The binder, an antibody Fv, covers a surface of a DUF393 domain-containing protein where loops, a short stretch of helix and parts of strands lie close together. Every effect on binding described here, like every structure, is predicted by computation and has not been measured.

Target sequence: MASANTTSTPQKNCTVYFDGACPLCTKEIATYKTWQGAEQIEWVDASSCPEQELGVELDRSSALARMHVRDAEGNLIQGAAAFVELWAHLPAMAWLTPVLSNSFMIKILDVMYALFLRIRPLWRKA

Starting design: VH: EVQLVQSGAEVKKPGSSVKVSCKASGYTFTLGYIHWVRQAPGQGLEWIGEIISQDDKTHYNQKFKDRATLTVDKSTSTAYMELSSLRSEDTAVYYCARSEYEGRYVRGFVWGQGTLVTVSS VL: DIQMTQSPSSVSASVGDRVTITCKASQSISDVYAWYQQKPGKSPKLLIYKDHYRGSGVPSRFSDSGSGTDFTLTISSLQPEDFATYFCQQPYSSPWTFGGGTKVEIK

In silico complex, binder last:
């Protein structure tokens, strides 16, 4: 039988890979999940899934080191650009993304994100 | 229902190679991991490696990295494991296994029936 | 590599007995583990996977507990068909690693 009896998952706008062992990250993601548009996003907890659920070109160490977003075309985006991509799918934040998408703003956001990542281990659950 | 059907038992001499096949039925190899695991008689299970069918990337157990080669033929939905420089301690049942998916989530693993490889002089 | 240490290595038990098998991971694997049953000459059969998912046709007498590093498989009332070898597995990260097995034998 060439065709499987697998039930298709509804098409999603993007896939967000987040660190569920980070309480601050988890709270942020939980907030986004309550917003309009979140139902079209697939949320993957990189800390508590088998490595295979991360998809192509993404391993667990990378997924836990920083947030990644996979767009509808399968392209993997990381860092501040990943947050901007996520926000583009959430109407509450989408209005900001044209301003935030330029290279100067992305660099600023990456610096802020790098600072967060340095202090995240103080909060991250084992 | 996904089933993995492996090639038949083989008897090999030390120093030779063996190539075990694992054909998927009920789906095509478009995405996913194929794992290879062996079990020597009376022993536990030992992971040999994995291949990602989408891009043919492989990861090997360090013990086998110099002797094992994993490949996939997408046109026939068949995975292959080749083990070279065989020794008597390589006598084992070799299994292929694949993740069973519900959407993007892994919900378990499907194992092939196993292929006995006997290495004797 | 994540080491899986399984105990006991064997259990002598009678039909109707409660059997508990434990497995310890050398580092946290969250709840991403599997339990298998294997009879001689057969491939491993999945009993329980992550988040209490039960394999096809697995009776309710098989249950699991644990998260992080310590996990158990419990058979609440042993049946004649349950005499087999049991393995834990971590599929959390490559390489996959397995417990050494627990042979459940008739007393």
């Amino acid at each position: 039988m060439a065709s499987a009896n697998t039930t298709s998952t509804p098409q999603k706008n993007c896939t967000v890979y987040f660190d569920g062992a980070c309480p601050l990250c988890t709270k942020e993601i939980a907030t986004y999940k309550t917003w309009q548009g979140a139902e079209q996003i697939e949320w993957v907890d990189a800390s508590s899934c088998p490595e295979q659920e991360l998809g192509v070109e993404l391993d667990r160490s990378s997924a836990l080191a920083r947030m990644h977003v996979r767009d509808a075309e399968g392209n993997l985006i990381q860092g501040a650009a990943a947050f901007v991509e996520l926000w583009a799918h959430l109407p509450a934040m989408a209005w900001l993304t044209p301003v935030l998408s330029n290279s100067f703003m992305i660099k600023i956001l990456d610096v802020m994100y790098a600072l967060f990542l340095r202090i995240r281990p103080l909060w991250r659950k084992a | 229902e996904v089933q993995l059907v492996q090639s038949g038992a083989e008897v090999k001499k030390p120093g030779s190679s063996v190539k075990v096949s694992c054909k998927a039925s009920g789906y095509t190899f478009t995405l996913g991991y194929i794992h290879w695991v062996r079990q020597a008689p009376g022993q536990g299970l030992e992971w040999i490696g994995e291949i990602i069918s989408q891009d043919d990337k492989t990861h090997y157990n360090q013990k086998f990295k110099d002797r094992a080669t994993l490949t996939v033929d997408k046109s026939t939905s068949t995975a292959y494991m080749e083990l070279s420089s065989l020794r008597s301690e390589d006598t084992a049942v070799y299994y292929c296994a694949r993740s069973e998916y519900e959407g993007r989530y892994v919900r378990g693993f499907v194992w092939g029936q196993g292929t006995l490889v006997t290495v004797s002089s | 590599d994540i080491q899986m240490t399984q105990s006991p290595s064997s259990v002598s038990a009678s039909v109707g007995d409660r059997v508990t098998i434990t497995c310890k991971a050398s580092q946290s694997i969250s709840d991403v583990y599997a339990w298998y049953q294997q009879k001689p000459g057969k491939s491993p059969k999945l009993l329980i996977y992550k988040d209490h998912y039960r394999g096809s046709g697995v009776p309710s007498r098989f249950s699991d507990s644990g998260s992080g590093t310590d996990f158990t498989l419990t058979i609440s009332s042993l049946q004649p068909e349950d005499f087999a070898t049991y393995f834990c597995q971590q599929p959390y990260s490559s390489p996959w690693t397995f417990g050494g097995g627990t042979k459940v034998e008739i007393k």

Numbering runs sequentially along each chain, and binder residues are marked VH or VL. At the start, VH meets target Glu42, Gln52, Glu53 and Val56, while VL covers target Ser47 through Glu51, along with Arg60. Each trial edits the best design so far, called the incumbent.

Q: Does the variant with VH R104P and VH F109D outperform the incumbent at binding?

A: No, it is predicted to underperform. In the incumbent, VH Arg104 lies against target Glu42 and forms a salt bridge with it, while VH Phe109 grazes target Gln52. The edits remove a positive charge and replace an aromatic ring with an acid. The variant cannot be placed reliably on the target, and this trial cannot separate the two effects. The starting design stays.

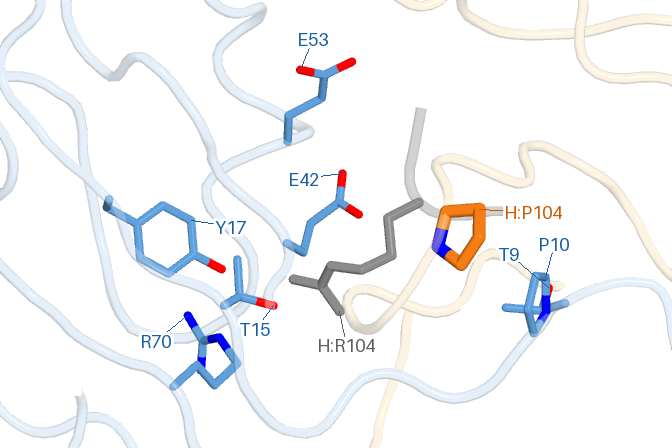
VH R104P is shown near target Thr15, Glu42 and Glu53, with the old side chain gray, the new one orange and target residues blue. The close-ups each come from a single predicted structure, whose polar contacts are dashed; only those that persist from model to model count as bonds in the text.

Q: Rank VH S99R plus VH Y105V against the incumbent: which binds more strongly?

A: The incumbent is predicted to bind more strongly, and it stays. VH Ser99 hydrogen-bonds to target Gln52, and VH Tyr105 lightly touches target Glu42 and Glu53. Arginine may be too long for the serine's place, and valine has less reach than tyrosine, but no dependable model of the variant complex supports either idea.

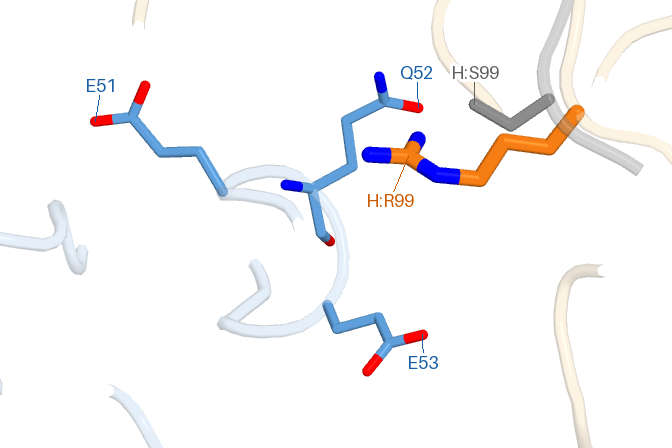
VH S99R is laid onto the incumbent's pose beside target Glu51, Gln52 and Glu53.

Q: What is the impact of VH Y33Q with VL V32Y on binding strength?

A: Predicted binding strength decreases, so neither edit is kept. VH Tyr33 rests against target Gln52, and VL Val32 against target Cys49 and Pro50. One edit removes a broad ring, while the other puts a ring where a compact side chain already fits. Either could be costly, and the new contacts are uncertain.

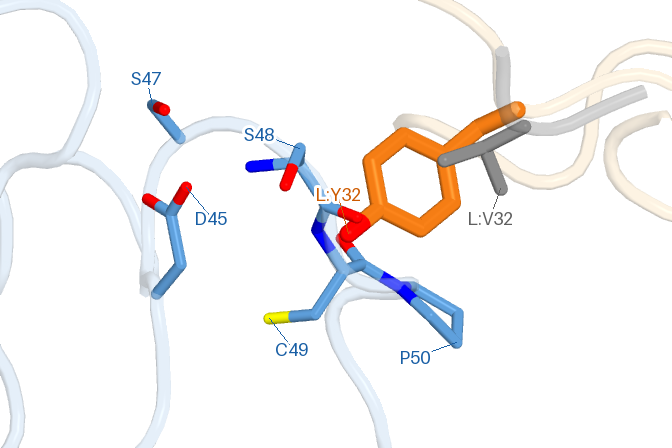
VL V32Y is overlaid on the incumbent's pose near target Ser48, Cys49 and Pro50.

Q: Does pairing VH Y33Q with VH R104P outperform the incumbent?

A: No, the pair underperforms in the prediction and is set aside. It gives up the ring against target Gln52 and the charge that pairs with target Glu42. No clear bound arrangement emerges, and neither edit can yet be blamed alone.

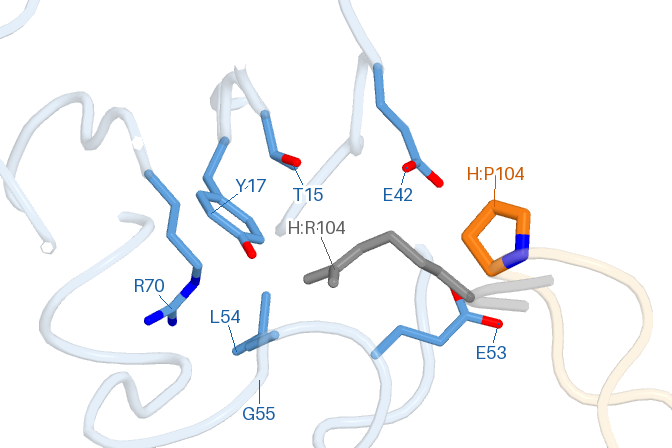
VH R104P is laid onto the incumbent's pose near target Thr15, Glu42 and Glu53.

Q: Which binds more strongly, the incumbent or the variant with VH D55L and VL D31K?

A: Neither; their predicted binding looks equivalent. VH Asp55 sits near the like charge of target Glu57, whereas the leucine lies against target Val56. VL Asp31 brushes target Ser48, and the lysine finds no lasting partner. The binder also shifts, adding hydrogen bonds from VH Tyr101 to target Gln52 and from VH Arg104 to the backbone of target Glu53. These seemingly helpful contacts do not explain the tie, and the incumbent stays.

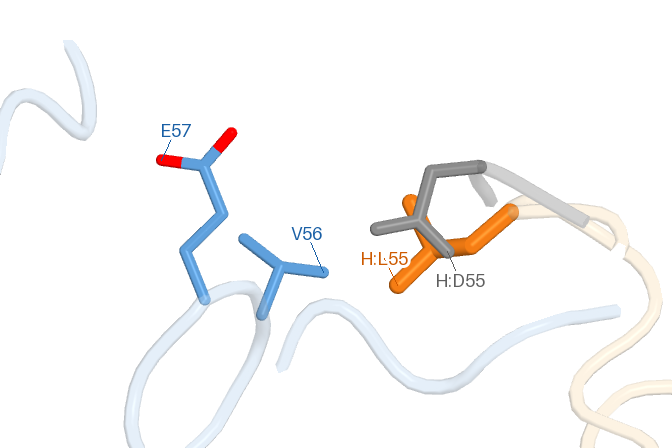
VH D55L is shown beside target Val56 and Glu57.

Q: How does VH Y33S affect binding strength?

A: Computed binding strength decreases, and the tyrosine stays. The variant's placement is unreliable, but this lone edit shows that VH Tyr33 matters to the prediction. Its ring probably gives target Gln52 a broad surface to lie on, which serine cannot supply despite keeping a hydroxyl.

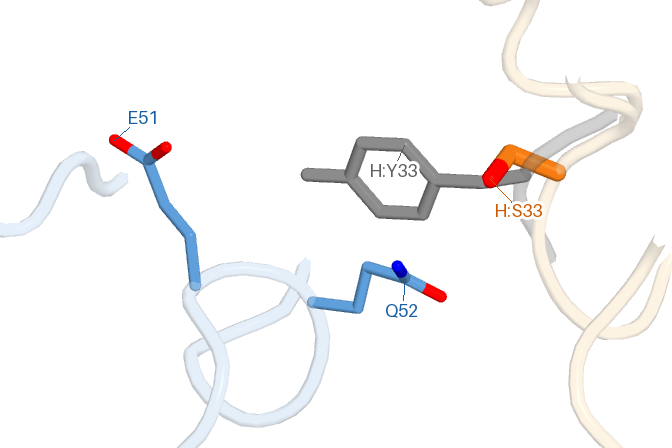
VH Y33S is overlaid on the incumbent's pose beside target Glu51 and Gln52.

Q: Does the variant with VH G26L and VL Y92R outperform the incumbent?

A: No, it is expected to bind less well and is dropped. VH Gly26 has no persistent contact with the target. VL Tyr92, however, nestles against target Ser47, Ser48 and Arg60, hydrogen-bonds to the Ser47 backbone, and uses its own backbone to bond with target Glu51 and Arg60. An arginine here could repel Arg60, or losing the glycine could strain its loop. Without a trustworthy pose, both remain possible.

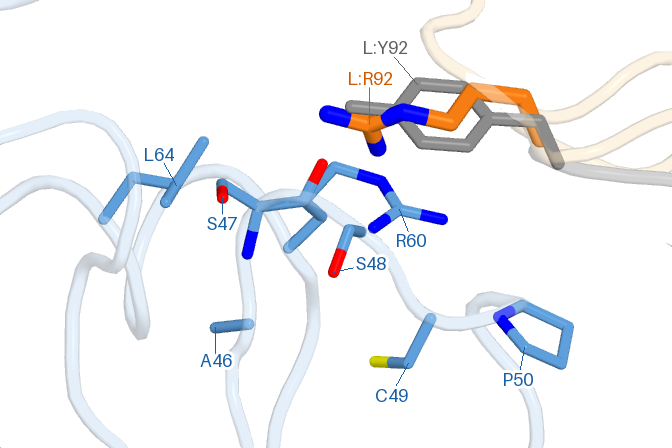
VL Y92R is laid onto the incumbent's pose near target Ser47, Ser48 and Arg60.

Q: Rank VH R104E plus VL S30D against the incumbent: which is the stronger binder?

A: The incumbent is modelled as stronger and remains. The VH edit turns the salt-bridge partner of target Glu42 into a like charge, and the VL edit puts an acid where serine meets target Ser48. Added negative charge may suit this glutamate-rich surface poorly, though the variant's contacts are unresolved.

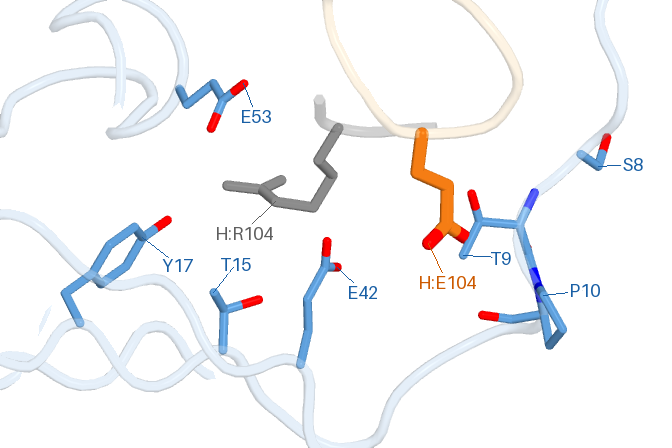
VH R104E is overlaid on the incumbent's pose near target Thr15, Glu42 and Glu53.

Q: What do VH R104N and VH Y105W together do to binding strength?

A: They lower it in the prediction, and both are discarded. Asparagine cannot keep the salt bridge to target Glu42, and tryptophan enlarges a ring that only skims target Glu42 and Glu53. The variant has no well-defined position on the target, so the cause stays open.

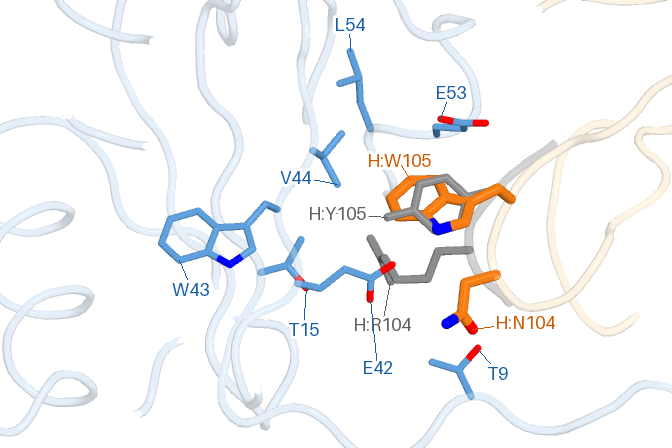
VH R104N and VH Y105W are laid onto the incumbent's pose near target Glu42, Trp43, Val44 and Glu53.

Q: Does VH R104P on its own outperform the incumbent?

A: Yes, it is predicted to outperform by a wide margin, and it becomes the incumbent. Proline gives up the salt bridge but sits against both target Glu42 and Val44. Elsewhere, VH Tyr105 gains a hydrogen bond to the backbone of target Trp43, VL Lys50 gains one to the backbone of target Ser48, and VL Ser93 settles against target Glu51.

A compact, rigid residue may shape this loop to fit the target strand. The earlier losses involving VH R104P therefore point to its companion edits, VH F109D and VH Y33Q, at least in those combinations.

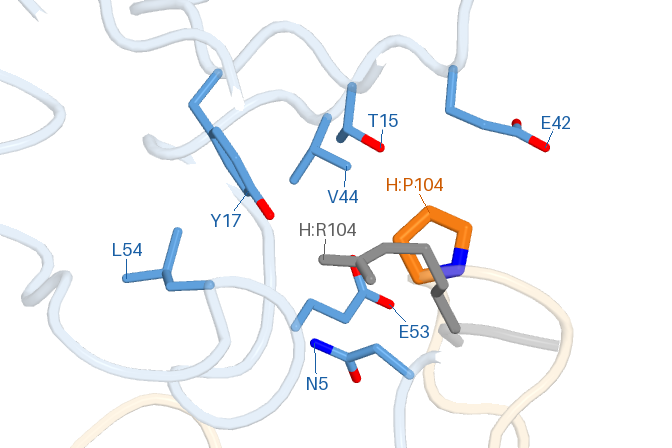
VH R104P is shown with target Thr15, Glu42 and Val44.

Q: Which binds more strongly, VL P91M or the incumbent?

A: The incumbent, now carrying VH Pro104, is predicted to bind far more strongly and stays. VL Pro91 makes only glancing contact with target Pro50 and Glu51, which hardly explains so large a loss. Proline may hold the neighboring VL residues in position for their backbone hydrogen bonds, but the variant gives no reliable structure to check.

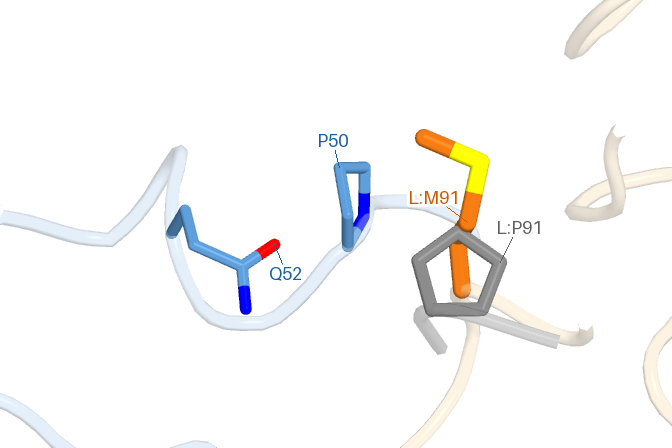
VL P91M is overlaid on the incumbent's pose beside target Pro50 and Gln52.

Q: What is the impact of VH Y33V on binding strength?

A: Predicted binding strength falls sharply, and the edit is rejected. VH Tyr33 lies against target Gln52, while the valine's position is uncertain. Since serine also loses here, neither a small polar nor a small hydrophobic side chain seems to replace the ring's reach and flat face.

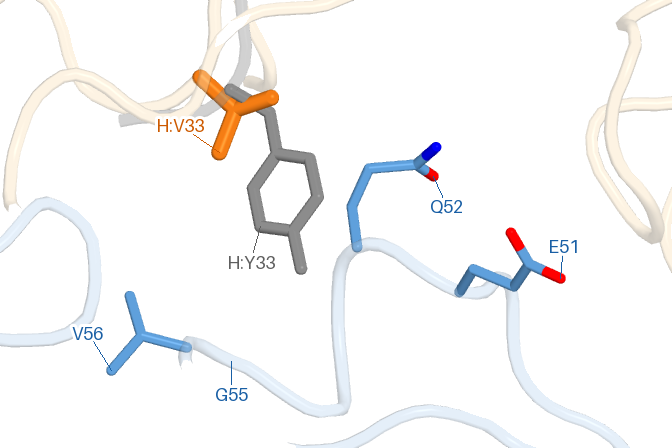
VH Y33V is laid onto the incumbent's pose near target Gln52, Gly55 and Val56.

Q: Does the variant with VH P104R and VL V32Y outperform the incumbent?

A: No, it is computed to underperform badly, so the incumbent holds. It removes the proline that fits against target Glu42 and Val44, and enlarges the valine that now meets target Ser48, Cys49 and Pro50. Its own contacts cannot be assigned. Undoing the earlier gain could account for the loss, leaving the tyrosine's share unknown.

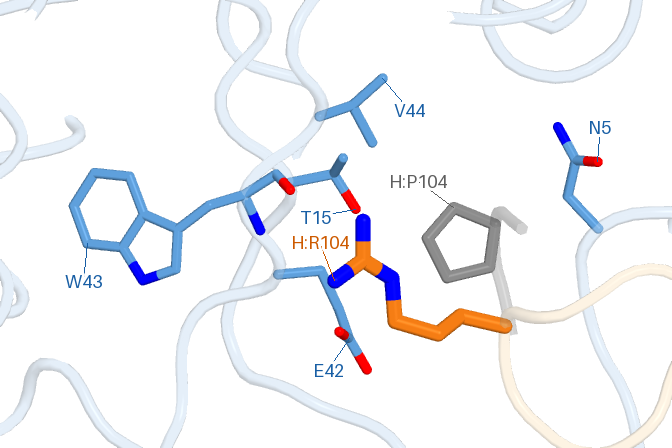
VH P104R is overlaid on the incumbent's pose near target Glu42, Trp43 and Val44.

Q: Rank VH S99E against the incumbent: which binds the target more strongly?

A: The incumbent is expected to bind much more strongly, and it is retained. In that design VH Ser99 only brushes target Gln52, whereas the glutamate presses against it. Closer contact need not help: with arginine also part of a losing variant, this spot may tolerate long, charged side chains poorly.

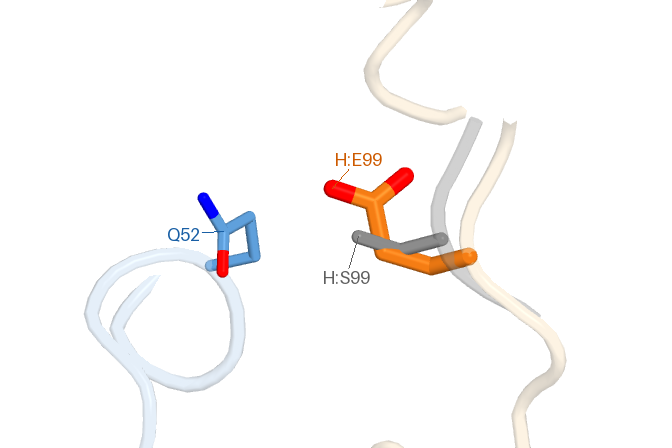
VH S99E is shown beside target Gln52.

Q: How do VH H35N and VH F109H together affect binding strength?

A: Modelled binding strength drops steeply, and neither is kept. Both original residues lightly touch target Gln52, and both replacements hydrogen-bond to it. The binder shifts, adding hydrogen bonds from VH Glu50 to target Gln52 and from VL Tyr49 to target Glu53. However, VH Pro104 leaves target Glu42, and VH Tyr105 loses its hydrogen bonds to Glu42 and the target Trp43 backbone. The new polar contacts apparently fail to repay the loosened hold on the strand.

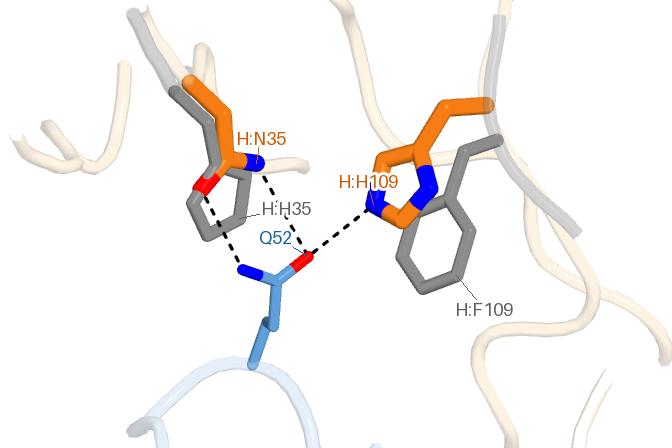
VH H35N and VH F109H are shown around target Gln52, with the old binder laid onto the new pose.

Q: Does the variant with VL S30H and VL Y92F outperform the incumbent?

A: Yes, it is predicted to bind far better, and both edits are kept. VL His30 retains the serine's contact with target Ser48 and adds a hydrogen bond to the target Ser47 backbone. VL Phe92 preserves the tyrosine's backbone bonds to target Glu51 and Arg60 and its packing against Arg60, and also lies against target Ser48 and Cys49.

Some contacts go: VH Val106 with target Pro50, VL Val32 with target Cys49, and the VL Lys50 bond to target Ser48. Histidine's longer reach and a ring without its hydroxyl may fit this loop more closely, but neither edit can be credited alone.

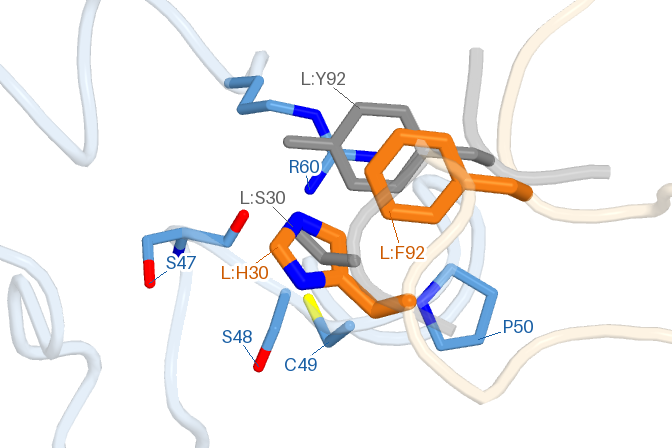
VL Y92F and VL S30H are shown with target Ser47, Ser48, Cys49, Pro50 and Arg60.

The best design overall carries VH R104P, VL S30H and VL Y92F. It is predicted to bind far better than the start, and its interface is modelled with confidence.

Final design: VH: EVQLVQSGAEVKKPGSSVKVSCKASGYTFTLGYIHWVRQAPGQGLEWIGEIISQDDKTHYNQKFKDRATLTVDKSTSTAYMELSSLRSEDTAVYYCARSEYEGPYVRGFVWGQGTLVTVSS VL: DIQMTQSPSSVSASVGDRVTITCKASQSIHDVYAWYQQKPGKSPKLLIYKDHYRGSGVPSRFSDSGSGTDFTLTISSLQPEDFATYFCQQPFSSPWTFGGGTKVEIK

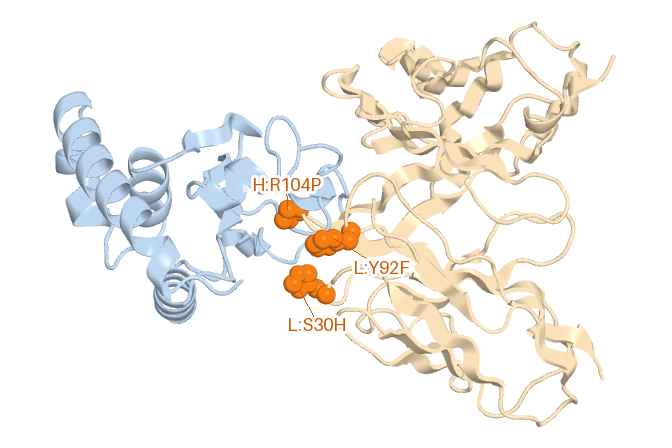
The whole final complex is shown with the target pale blue, the binder pale orange and the side chains that differ from the start as orange spheres.

The predictions favor a binder that holds the target's strand, helix and loop together. Along the strand from target Glu42 to Val44, they prefer proline at VH 104 to a salt-bridging arginine, with VH Tyr105 alongside for packing and hydrogen bonds. Around target Gln52, they favor the ring of VH Tyr33 and a small polar residue at VH 99, with VH His35 and VH Phe109 retained and VH Val106 bonding through its backbone to target Glu53. From target Ser47 to Glu51, they favor VL His30 paired with VL Phe92, a compact valine at VL 32 and proline at VL 91.

The predictions argue against shrinking VH Tyr33, putting long charged side chains at VH 99, and gaining hydrogen bonds to target Gln52 at the expense of the strand. Acids at VH 104, VH 109 or VL 30, arginine at VL 92 and tyrosine at VL 32 also look best avoided, though each appears only alongside another edit.